# Fitting a nanobody to a UBP-type zinc finger

The nanobody covers a surface of strands and neighbouring loops, with aromatic side chains set among acidic and small polar ones. This surface belongs to a UBP-type zinc finger domain-containing protein from the Terrabacteria group, of which the sequence below may be a single domain.

Target: MPELLEVSEEQARAAYEKGCEECIKIGGQWVHLRMCLVCGKIGCCDSSPMTHATKHFQETSHAFERSLEPGETWKWNYETEEFLE

Starting nanobody: EVQLLESGGGEVQPGGSLRLSCAASGFTFSISLMSWYRQAPGKQREWVSTIARRGSTLYAESVKGRFTISRDNAKNTLYLQMSSLRAEDTAVYYCATLTKDGGSPYDRGFLYWGQGTLVTVKP

In silico complex, binder last:
């Protein structure tokens, strides 16, 4: 199992305020934010037009992400398609 | 066109059980992330539970251990088994899915919703 980032609530809130990194580059918009737990990349969810978090998994094989939405602490494993808490 | 039809609501005594169903059409149910939400009178709609396509689940803290979400992909049907019901569970329950086709791209998220089914837990 890869060693995953430990993300404090303060770090998650700061990341939420930054937004989806790839959307910002193109002037795009997102619905919900995710953080890659392997490298910290902030991407947008699959309900967003550009689906950057899923693209990040496809490009890097980094399989673990967490929600950055306020009040959510769940994690997602793209390889097993399972939520982790 | 996305259609979600909730059923199974009704009146129940405290401590009782109900099973809600949601018949889905107009989208590929088997690969969709499905959720239940509820709205009590005078309150904002709140998330209850979510199930991923392979069956992994999440629950709101207020319902953990009492509610079980499930899906039957062959029947395009989502379920919510509710047990140990309490007065605070009284609400209209909505089945929902996030979809890129009709959703807002903004952070408020547009979910397709059913008409809802009323659950009343009697005093």
């Amino acid at each position: 199992m890869p060693e995953l980032l430990e993300v404090s609530e303060e770090q998650a809130r700061a990341a939420y305020e930054k937004g989806c990194e790839e959307c910002i580059k193109i002037g795009g918009q997102w619905v919900h934010l995710r953080m890659c737990l392997v490298c910290g990349k902030i991407g947008c969810c699959d309900s967003s037009p550009m689906t950057h978090a899923t693209k990040h998994f496809q490009e890097t094989s980094h399989a673990f992400e967490r929600s950055l939405e306020p009040g959510e602490t769940w994690k997602w494993n793209y390889e097993t398609e399972e939520f982790l808490e | 066109e996305v259609q979600l039809l909730e059923s199974g609501g009704g009146e129940v005594q405290p401590g009782g059980s109900l099973r809600l169903s949601c018949a889905a059409s107009g989208f590929t149910f088997s690969i969709s992330l499905m959720s239940w939400y509820r709205q009590a009178p005078g309150k904002q709609r709140e998330w209850v539970s979510t199930i991923a396509r392979r069956g992994s689940t999440l629950y709101a803290e207020s319902v953990k251990g009492r509610f079980t979400i499930s899906r039957d992909n062959a029947k395009n049907t989502l379920y919510l088994q509710m047990s140990s019901l309490r007065a605070e569970d009284t609400a209209v329950y909505y089945c929902a899915t996030l979809t890129k086709d009709g959703g807002s791209p903004y952070d408020r998220g547009f979910l397709y919703w059913g008409q809802g089914t009323l659950v009343t837990v009697k005093p």

Every structure here, like every gain, loss or tie, is computed rather than measured. Numbering runs sequentially along each chain, without an antibody scheme.

At the start, the binder's CDR2 loop supplies most of the contacts, meeting the target's Trp74, Trp76 and Phe83 and its Glu81, Glu82 and Glu85. Framework Lys64 pairs with the target's Glu85, and Lys100 in CDR3 reaches the target loop around Asp46. Each trial edits the incumbent, the best design so far.

## CDR2 and the target's strands

Trial 1 makes the edit L58Q, and predicted affinity falls sharply. The binder's Leu58 rests against the target's Trp74, Phe83 and Glu85, whereas the glutamine variant cannot be placed reliably. In this starting design, the leucine's nonpolar contact may be hard to spare.

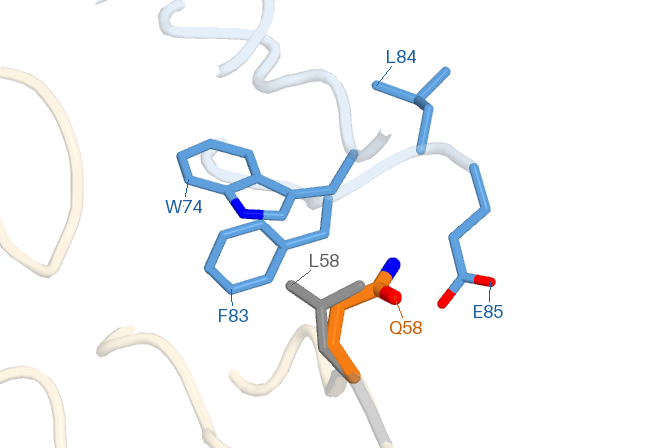
L58Q is shown with the old side chain in gray, the new one in orange, and the target's Trp74, Phe83 and Glu85 in blue. In every panel, a dashed line is a polar contact in that particular model; only those that persist from model to model count as bonds in the text.

Trial 2 pairs S56G with D107T and comes out far behind in the prediction. The binder's Ser56 lies against the target's Glu82 and hydrogen-bonds to the backbone of Phe83, while Asp107 in CDR3 only grazes the target's His32. The variant has no dependable binding pose. Losing the serine hydroxyl is a plausible cause, though the pair does not isolate it.

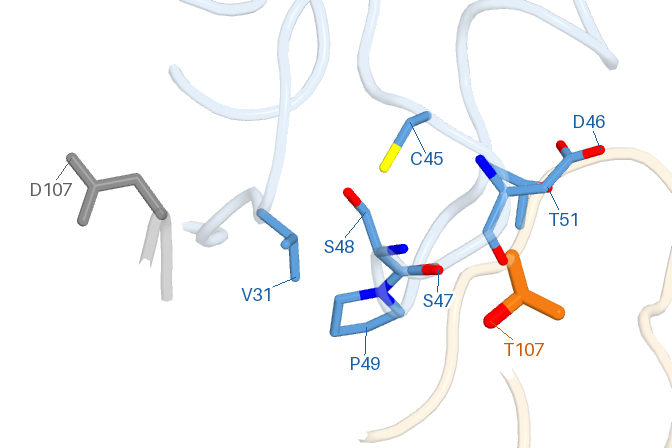
D107T appears with the target's Val31, Asp46 and Ser47.

With S56I and K100Y, trial 3 sees predicted affinity fall steeply. Isoleucine cannot make the serine's hydrogen bond, and tyrosine replaces a lysine that bonds to the backbone of the target's Asp46 and touches Thr51. No convincing complex emerges, and either edit could be responsible.

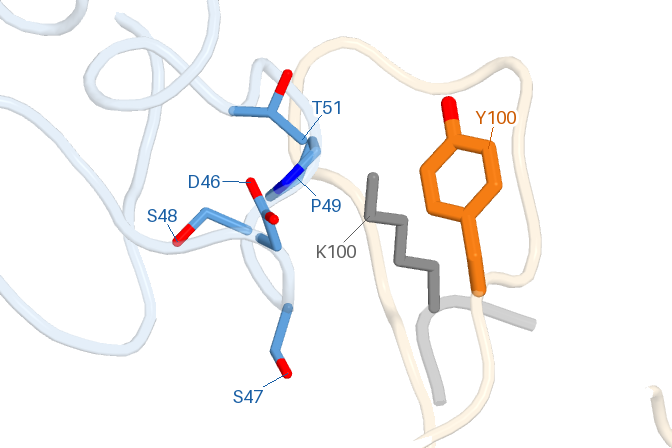
K100Y is drawn beside the target loop from Asp46 to Thr51.

Trial 4, R53F, lands far behind in the prediction. The binder's Arg53 forms a salt bridge with the target's Glu81, and with phenylalanine the pose becomes uncertain. An uncharged ring is presumably a poor partner for that carboxylate. The starting design is still the incumbent.

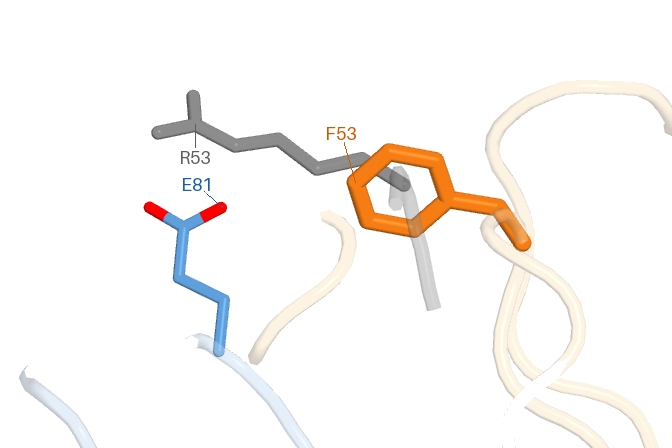
R53F is shown with the target's Glu81.

## Around the aromatic patch

Trial 5 combines L33F in CDR1 with P105L in CDR3, and predicted affinity rises. Neither original residue keeps a consistent contact with the target. Now Phe33 lies against the target's Trp76 and Phe83, and Leu105 against its Trp74 and Phe83. The binder's Asp107 also gains packing and a hydrogen bond with the target's His32. Covering aromatic rings with nonpolar side chains probably helps, although the credit cannot be divided. Both edits are carried forward.

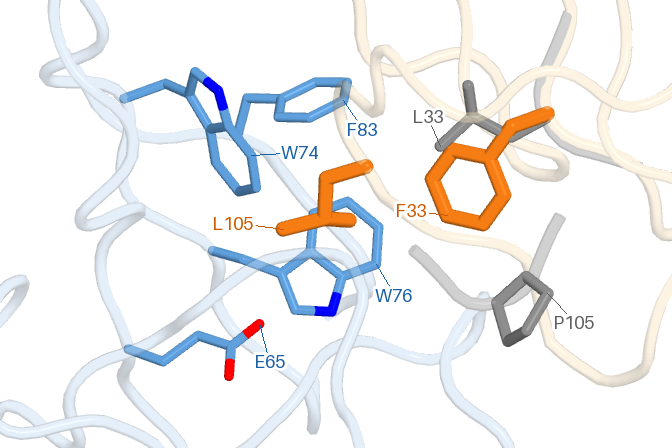
L33F and P105L appear with the target's Trp74, Trp76 and Phe83.

In trial 6, L98N and G102I together come out ahead in the prediction. Within CDR3, Leu98 merely brushes the target's Ser47, whereas Asn98 hydrogen-bonds to it. Gly102 has no lasting contact, whereas Ile102 reaches the target's Trp74 and Phe83. Elsewhere, the binder's Asp101 gains a bond to the backbone of the target's Ser47, and its Tyr106 meets the target's Gly71. Each new side chain seems to match its surroundings, one polar and one nonpolar, and the pair joins the incumbent.

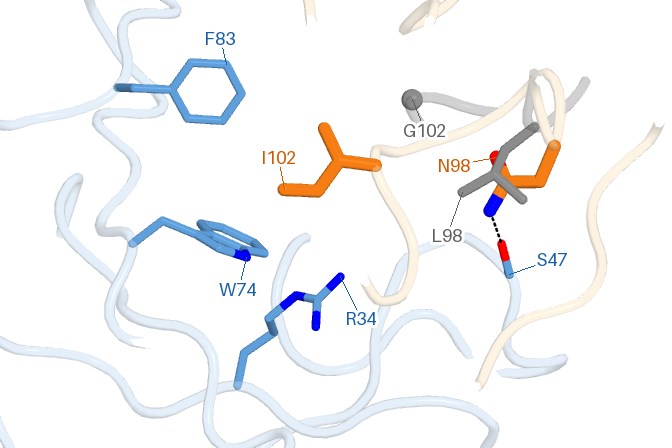
L98N and G102I are drawn with the target's Arg34, Ser47, Trp74 and Phe83.

Trial 7 introduces L58N and R108Y, leaving predicted affinity about level. The binder's Asn58 keeps leucine's contact with the target's Phe83 but loses Trp74, while Ile102 gains the target's Trp76. Position 108 in CDR3 makes no regular contact with either side chain. A polar residue at 58 may be easier to bear now that others cover the aromatic patch, or the edits may offset each other. Neither is kept from this trial.

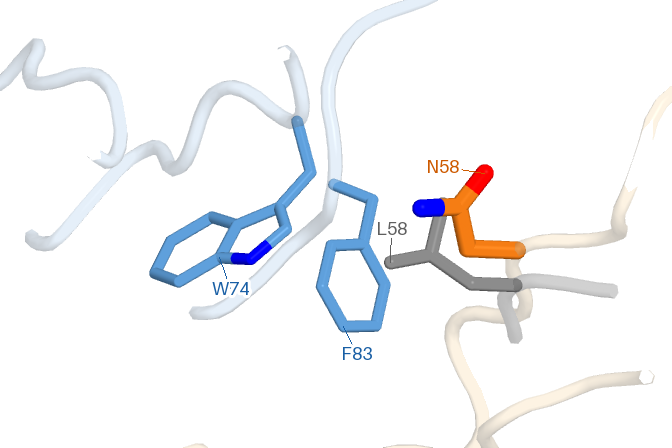
L58N is shown near the target's Trp74 and Phe83.

Predicted affinity falls a long way in trial 8, which makes R54Y and N98Y. The edits replace the binder's Arg54, salt-bridged to the target's Glu81, and its Asn98, hydrogen-bonded to the target's Ser47. The variant finds no trustworthy pose. Lost charge, added bulk or both could account for this.

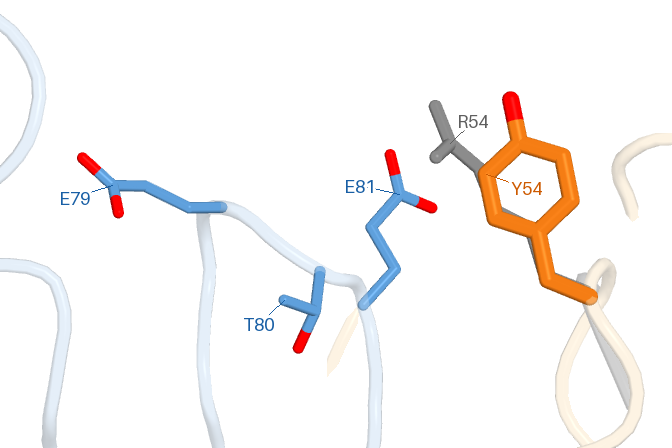
R54Y appears beside the target's Glu79, Thr80 and Glu81.

## CDR3 and the neighbouring CDR2 contacts

Trial 9, G103I with L105H, roughly ties with the incumbent in the prediction. Ile103 loses the glycine's backbone hydrogen bond to the target's Arg34. His105 still touches the target's Glu72, but trades leucine's backbone bond to that residue and its contact with Trp74 for a bond to the backbone of the target's Gly71. Other CDR3 contacts shift too: Arg108 gains a bond to the target's Val31 backbone, for example, while Ser104 leaves the target's His32. Gains and losses appear to balance, and the incumbent stays.

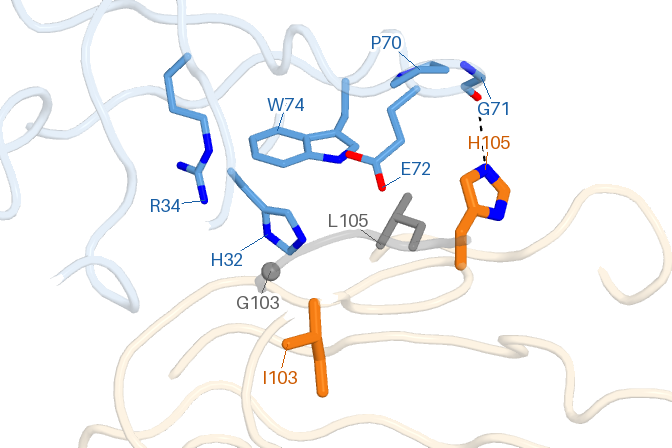
G103I and L105H are shown with the target's Arg34, Gly71, Glu72 and Trp74.

A52I puts trial 10 far behind in the prediction. In CDR2, Ala52 sits against the target's Trp76 and Phe83, and the isoleucine variant has no reliable placement. The space probably accommodates a methyl group and little more.

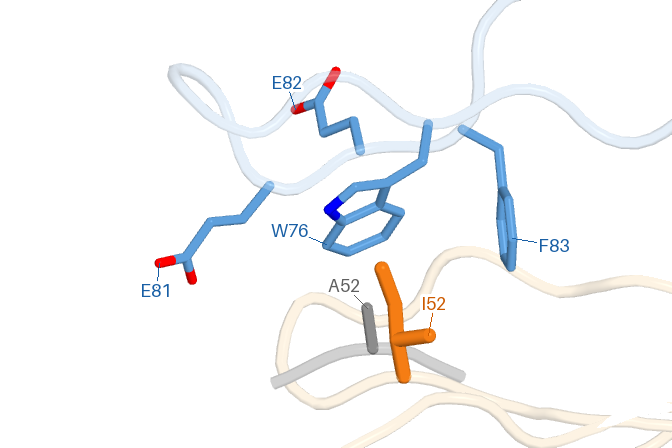
A52I is drawn with the target's Trp76, Glu81, Glu82 and Phe83.

Trial 11 makes I102L, and predicted affinity is essentially unchanged. Leucine covers the target's Trp74 and Phe83 as isoleucine does, and the binder's Ser104 adds a backbone hydrogen bond to the target's His32. The site seems indifferent to where a nonpolar side chain of this size branches. Ile102 is retained.

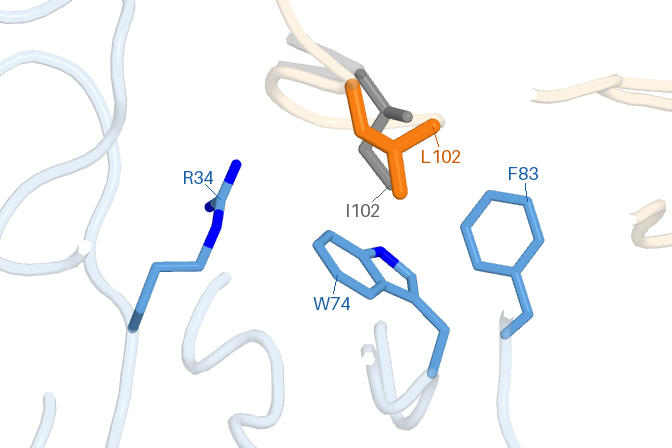
I102L appears with the target's Arg34, Trp74 and Phe83.

When trial 12 combines R54G and S104Y, predicted affinity falls. Gly54 gives up the salt bridge to the target's Glu81. Tyr104 keeps the serine's contact with the target's His32 and bonds to Ser47, but loses the contact with Glu69 and the bond to Glu72. The bond from the binder's Gly103 to the target's Arg34 also disappears. The new hydrogen bond apparently cannot repay these losses, though each edit's share is unknown.

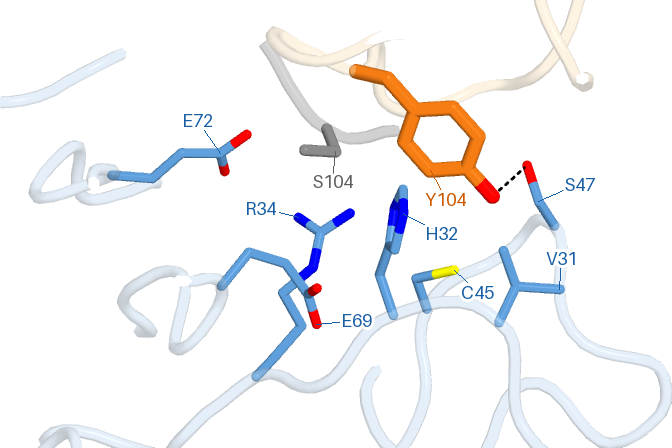
S104Y is shown among the target's His32, Arg34, Ser47, Glu69 and Glu72.

Trial 13 tries A52M and comes out far behind in the prediction. Where alanine fits against the target's Trp76 and Phe83, methionine leaves the complex poorly defined. A flexible side chain fares as badly as branched isoleucine, which points to size as the difficulty.

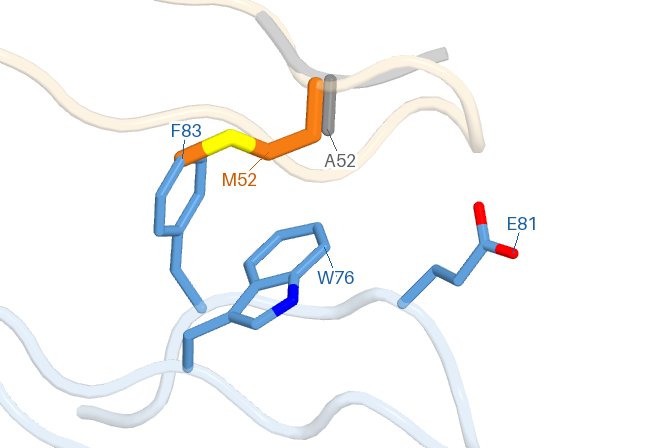
A52M is drawn beside the target's Trp76, Glu81 and Phe83.

Predicted affinity holds steady with G103S in trial 14. The glycine's backbone bond to the target's Arg34 goes, and serine only skims the target's Glu72. As trial 9 also suggests, that bond seems to contribute little. The incumbent keeps Gly103.

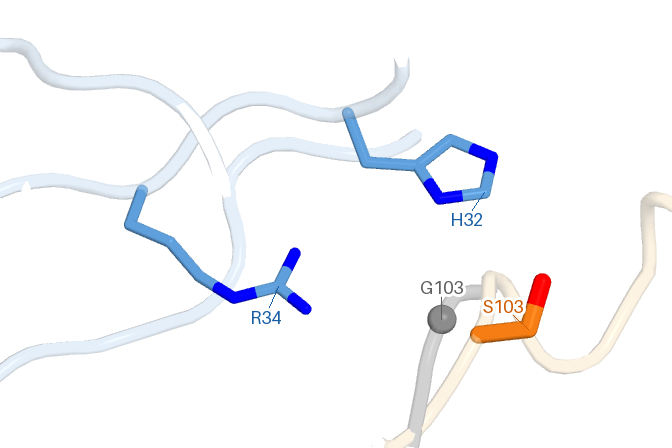
G103S appears with the target's His32 and Arg34.

Trial 15 makes R108Y alone, and predicted affinity rises. Neither arginine nor tyrosine holds a stable contact with the target, so the contacts do not explain the gain. The edit is carried forward. In hindsight, L58N may have cancelled a similar benefit in trial 7.

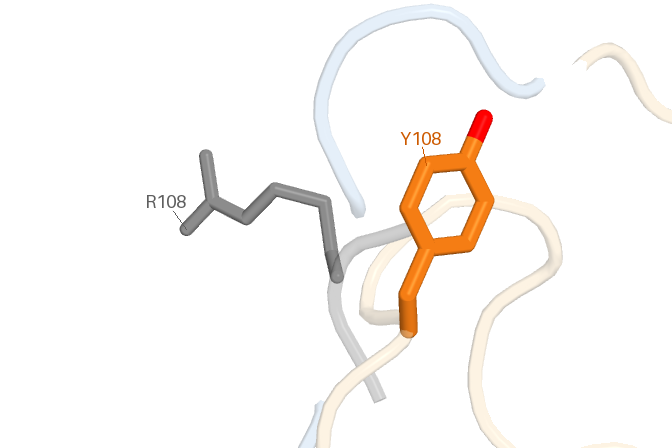
R108Y is shown with no target residue near enough to draw.

## The surroundings of the target's Phe83

In trial 16, S56L makes predicted affinity fall sharply. Leucine removes the hydroxyl of a serine that nestles against the target's Glu82 and bonds to the Phe83 backbone, and no credible pose remains. This single edit suggests that the position depends on serine's small size, its hydrogen bond or both.

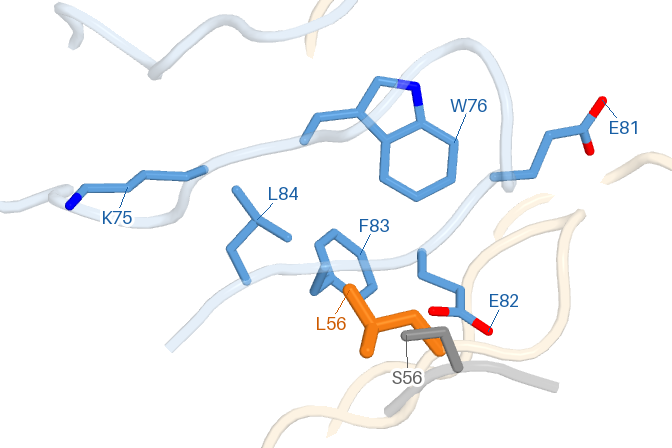
S56L is drawn with the target's Trp76, Glu82 and Phe83.

Trial 17 joins S56N to G103E and ends up far behind in the prediction. The incumbent bonds to the target's Phe83 and Arg34 from these positions, while the variant cannot be positioned with confidence. Glu103 may contribute, but every replacement of Ser56 so far accompanies a large loss, so even polar asparagine may lack the necessary geometry.

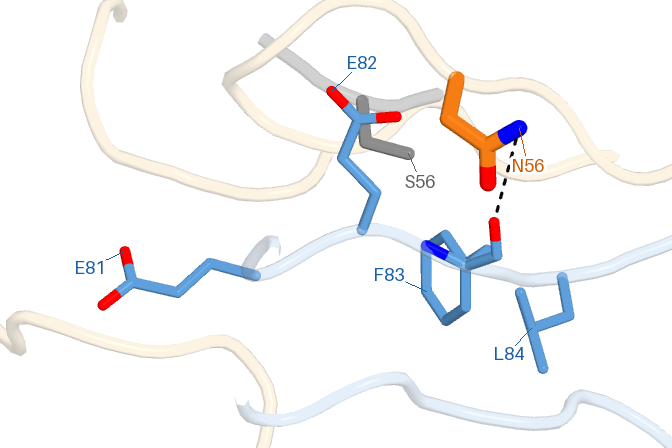
S56N appears along the target's Glu81, Glu82, Phe83 and Leu84.

With T50Y and I102Y in trial 18, predicted affinity falls steeply. Tyr50 in CDR2 touches the target's Phe83, as threonine does. Tyr102 keeps the target's Trp74 and Phe83, adds Trp76 and Arg34, and hydrogen-bonds to Arg34 and Glu65. The binder's Asp101 exchanges a bond to the target's Ser47 for a salt bridge with Arg34, while its Ser104 and Phe110 lose contact with the target's Glu69 and His32, respectively. The contacts alone do not explain so large a fall, though two bulky rings may strain the fit. Neither edit is kept.

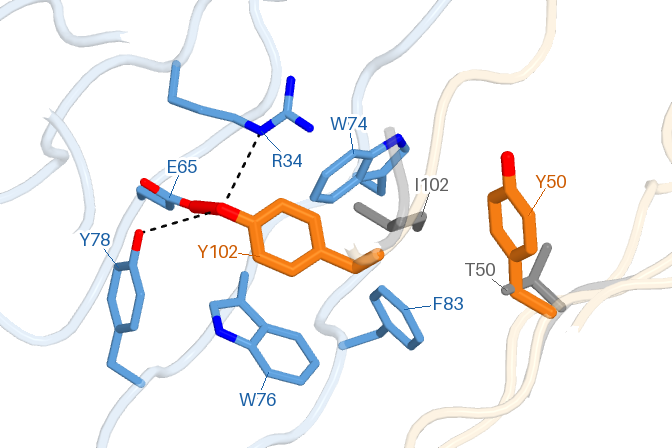
T50Y and I102Y are shown with the target's Arg34, Glu65, Trp74, Trp76 and Phe83.

## The whole interface

The best design of the series is the incumbent from trial 15. It carries L33F, L98N, G102I, P105L and R108Y, and comes out far ahead of the start in the prediction, with a confidently modelled interface.

Final nanobody: EVQLLESGGGEVQPGGSLRLSCAASGFTFSISFMSWYRQAPGKQREWVSTIARRGSTLYAESVKGRFTISRDNAKNTLYLQMSSLRAEDTAVYYCATNTKDIGSLYDYGFLYWGQGTLVTVKP

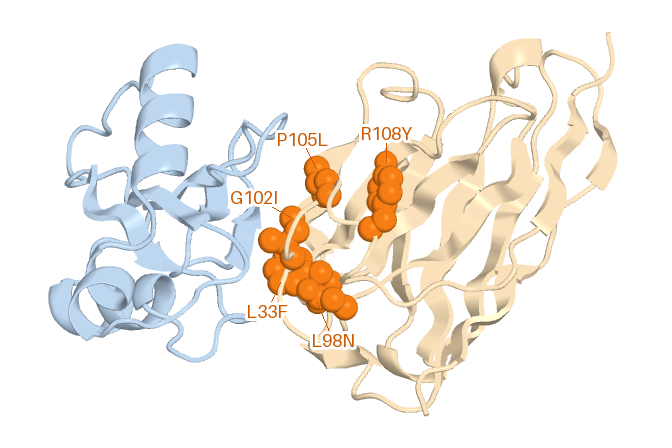
The final complex shows the target in pale blue and the binder in pale orange, with side chains that differ from the start as orange spheres.

The predictions favor nonpolar cover for the target's Trp74, Trp76 and Phe83, supplied by the binder's Phe33, Leu58, Leu105 and isoleucine or leucine at 102. In CDR2, they favor a small Ala52, a Ser56 that can bond to the target's backbone, and arginines at 53 and 54 facing the target's Glu81.

Along the target's loops, the preferred design uses polar side chains: Asn98 and Asp101 toward the target's Ser47, Ser104 toward its Glu72, and Asp107 toward its His32. Binder position 103 tolerates some change, and tyrosine is favored at 108 for reasons the contacts leave open.

The predictions argue against enlarging the binder's Ala52, replacing Ser56, giving up either arginine, or placing tyrosines at both 50 and 102. Added nonpolar contact appears to help where there is room for it and where the close polar contacts of CDR2 stay intact.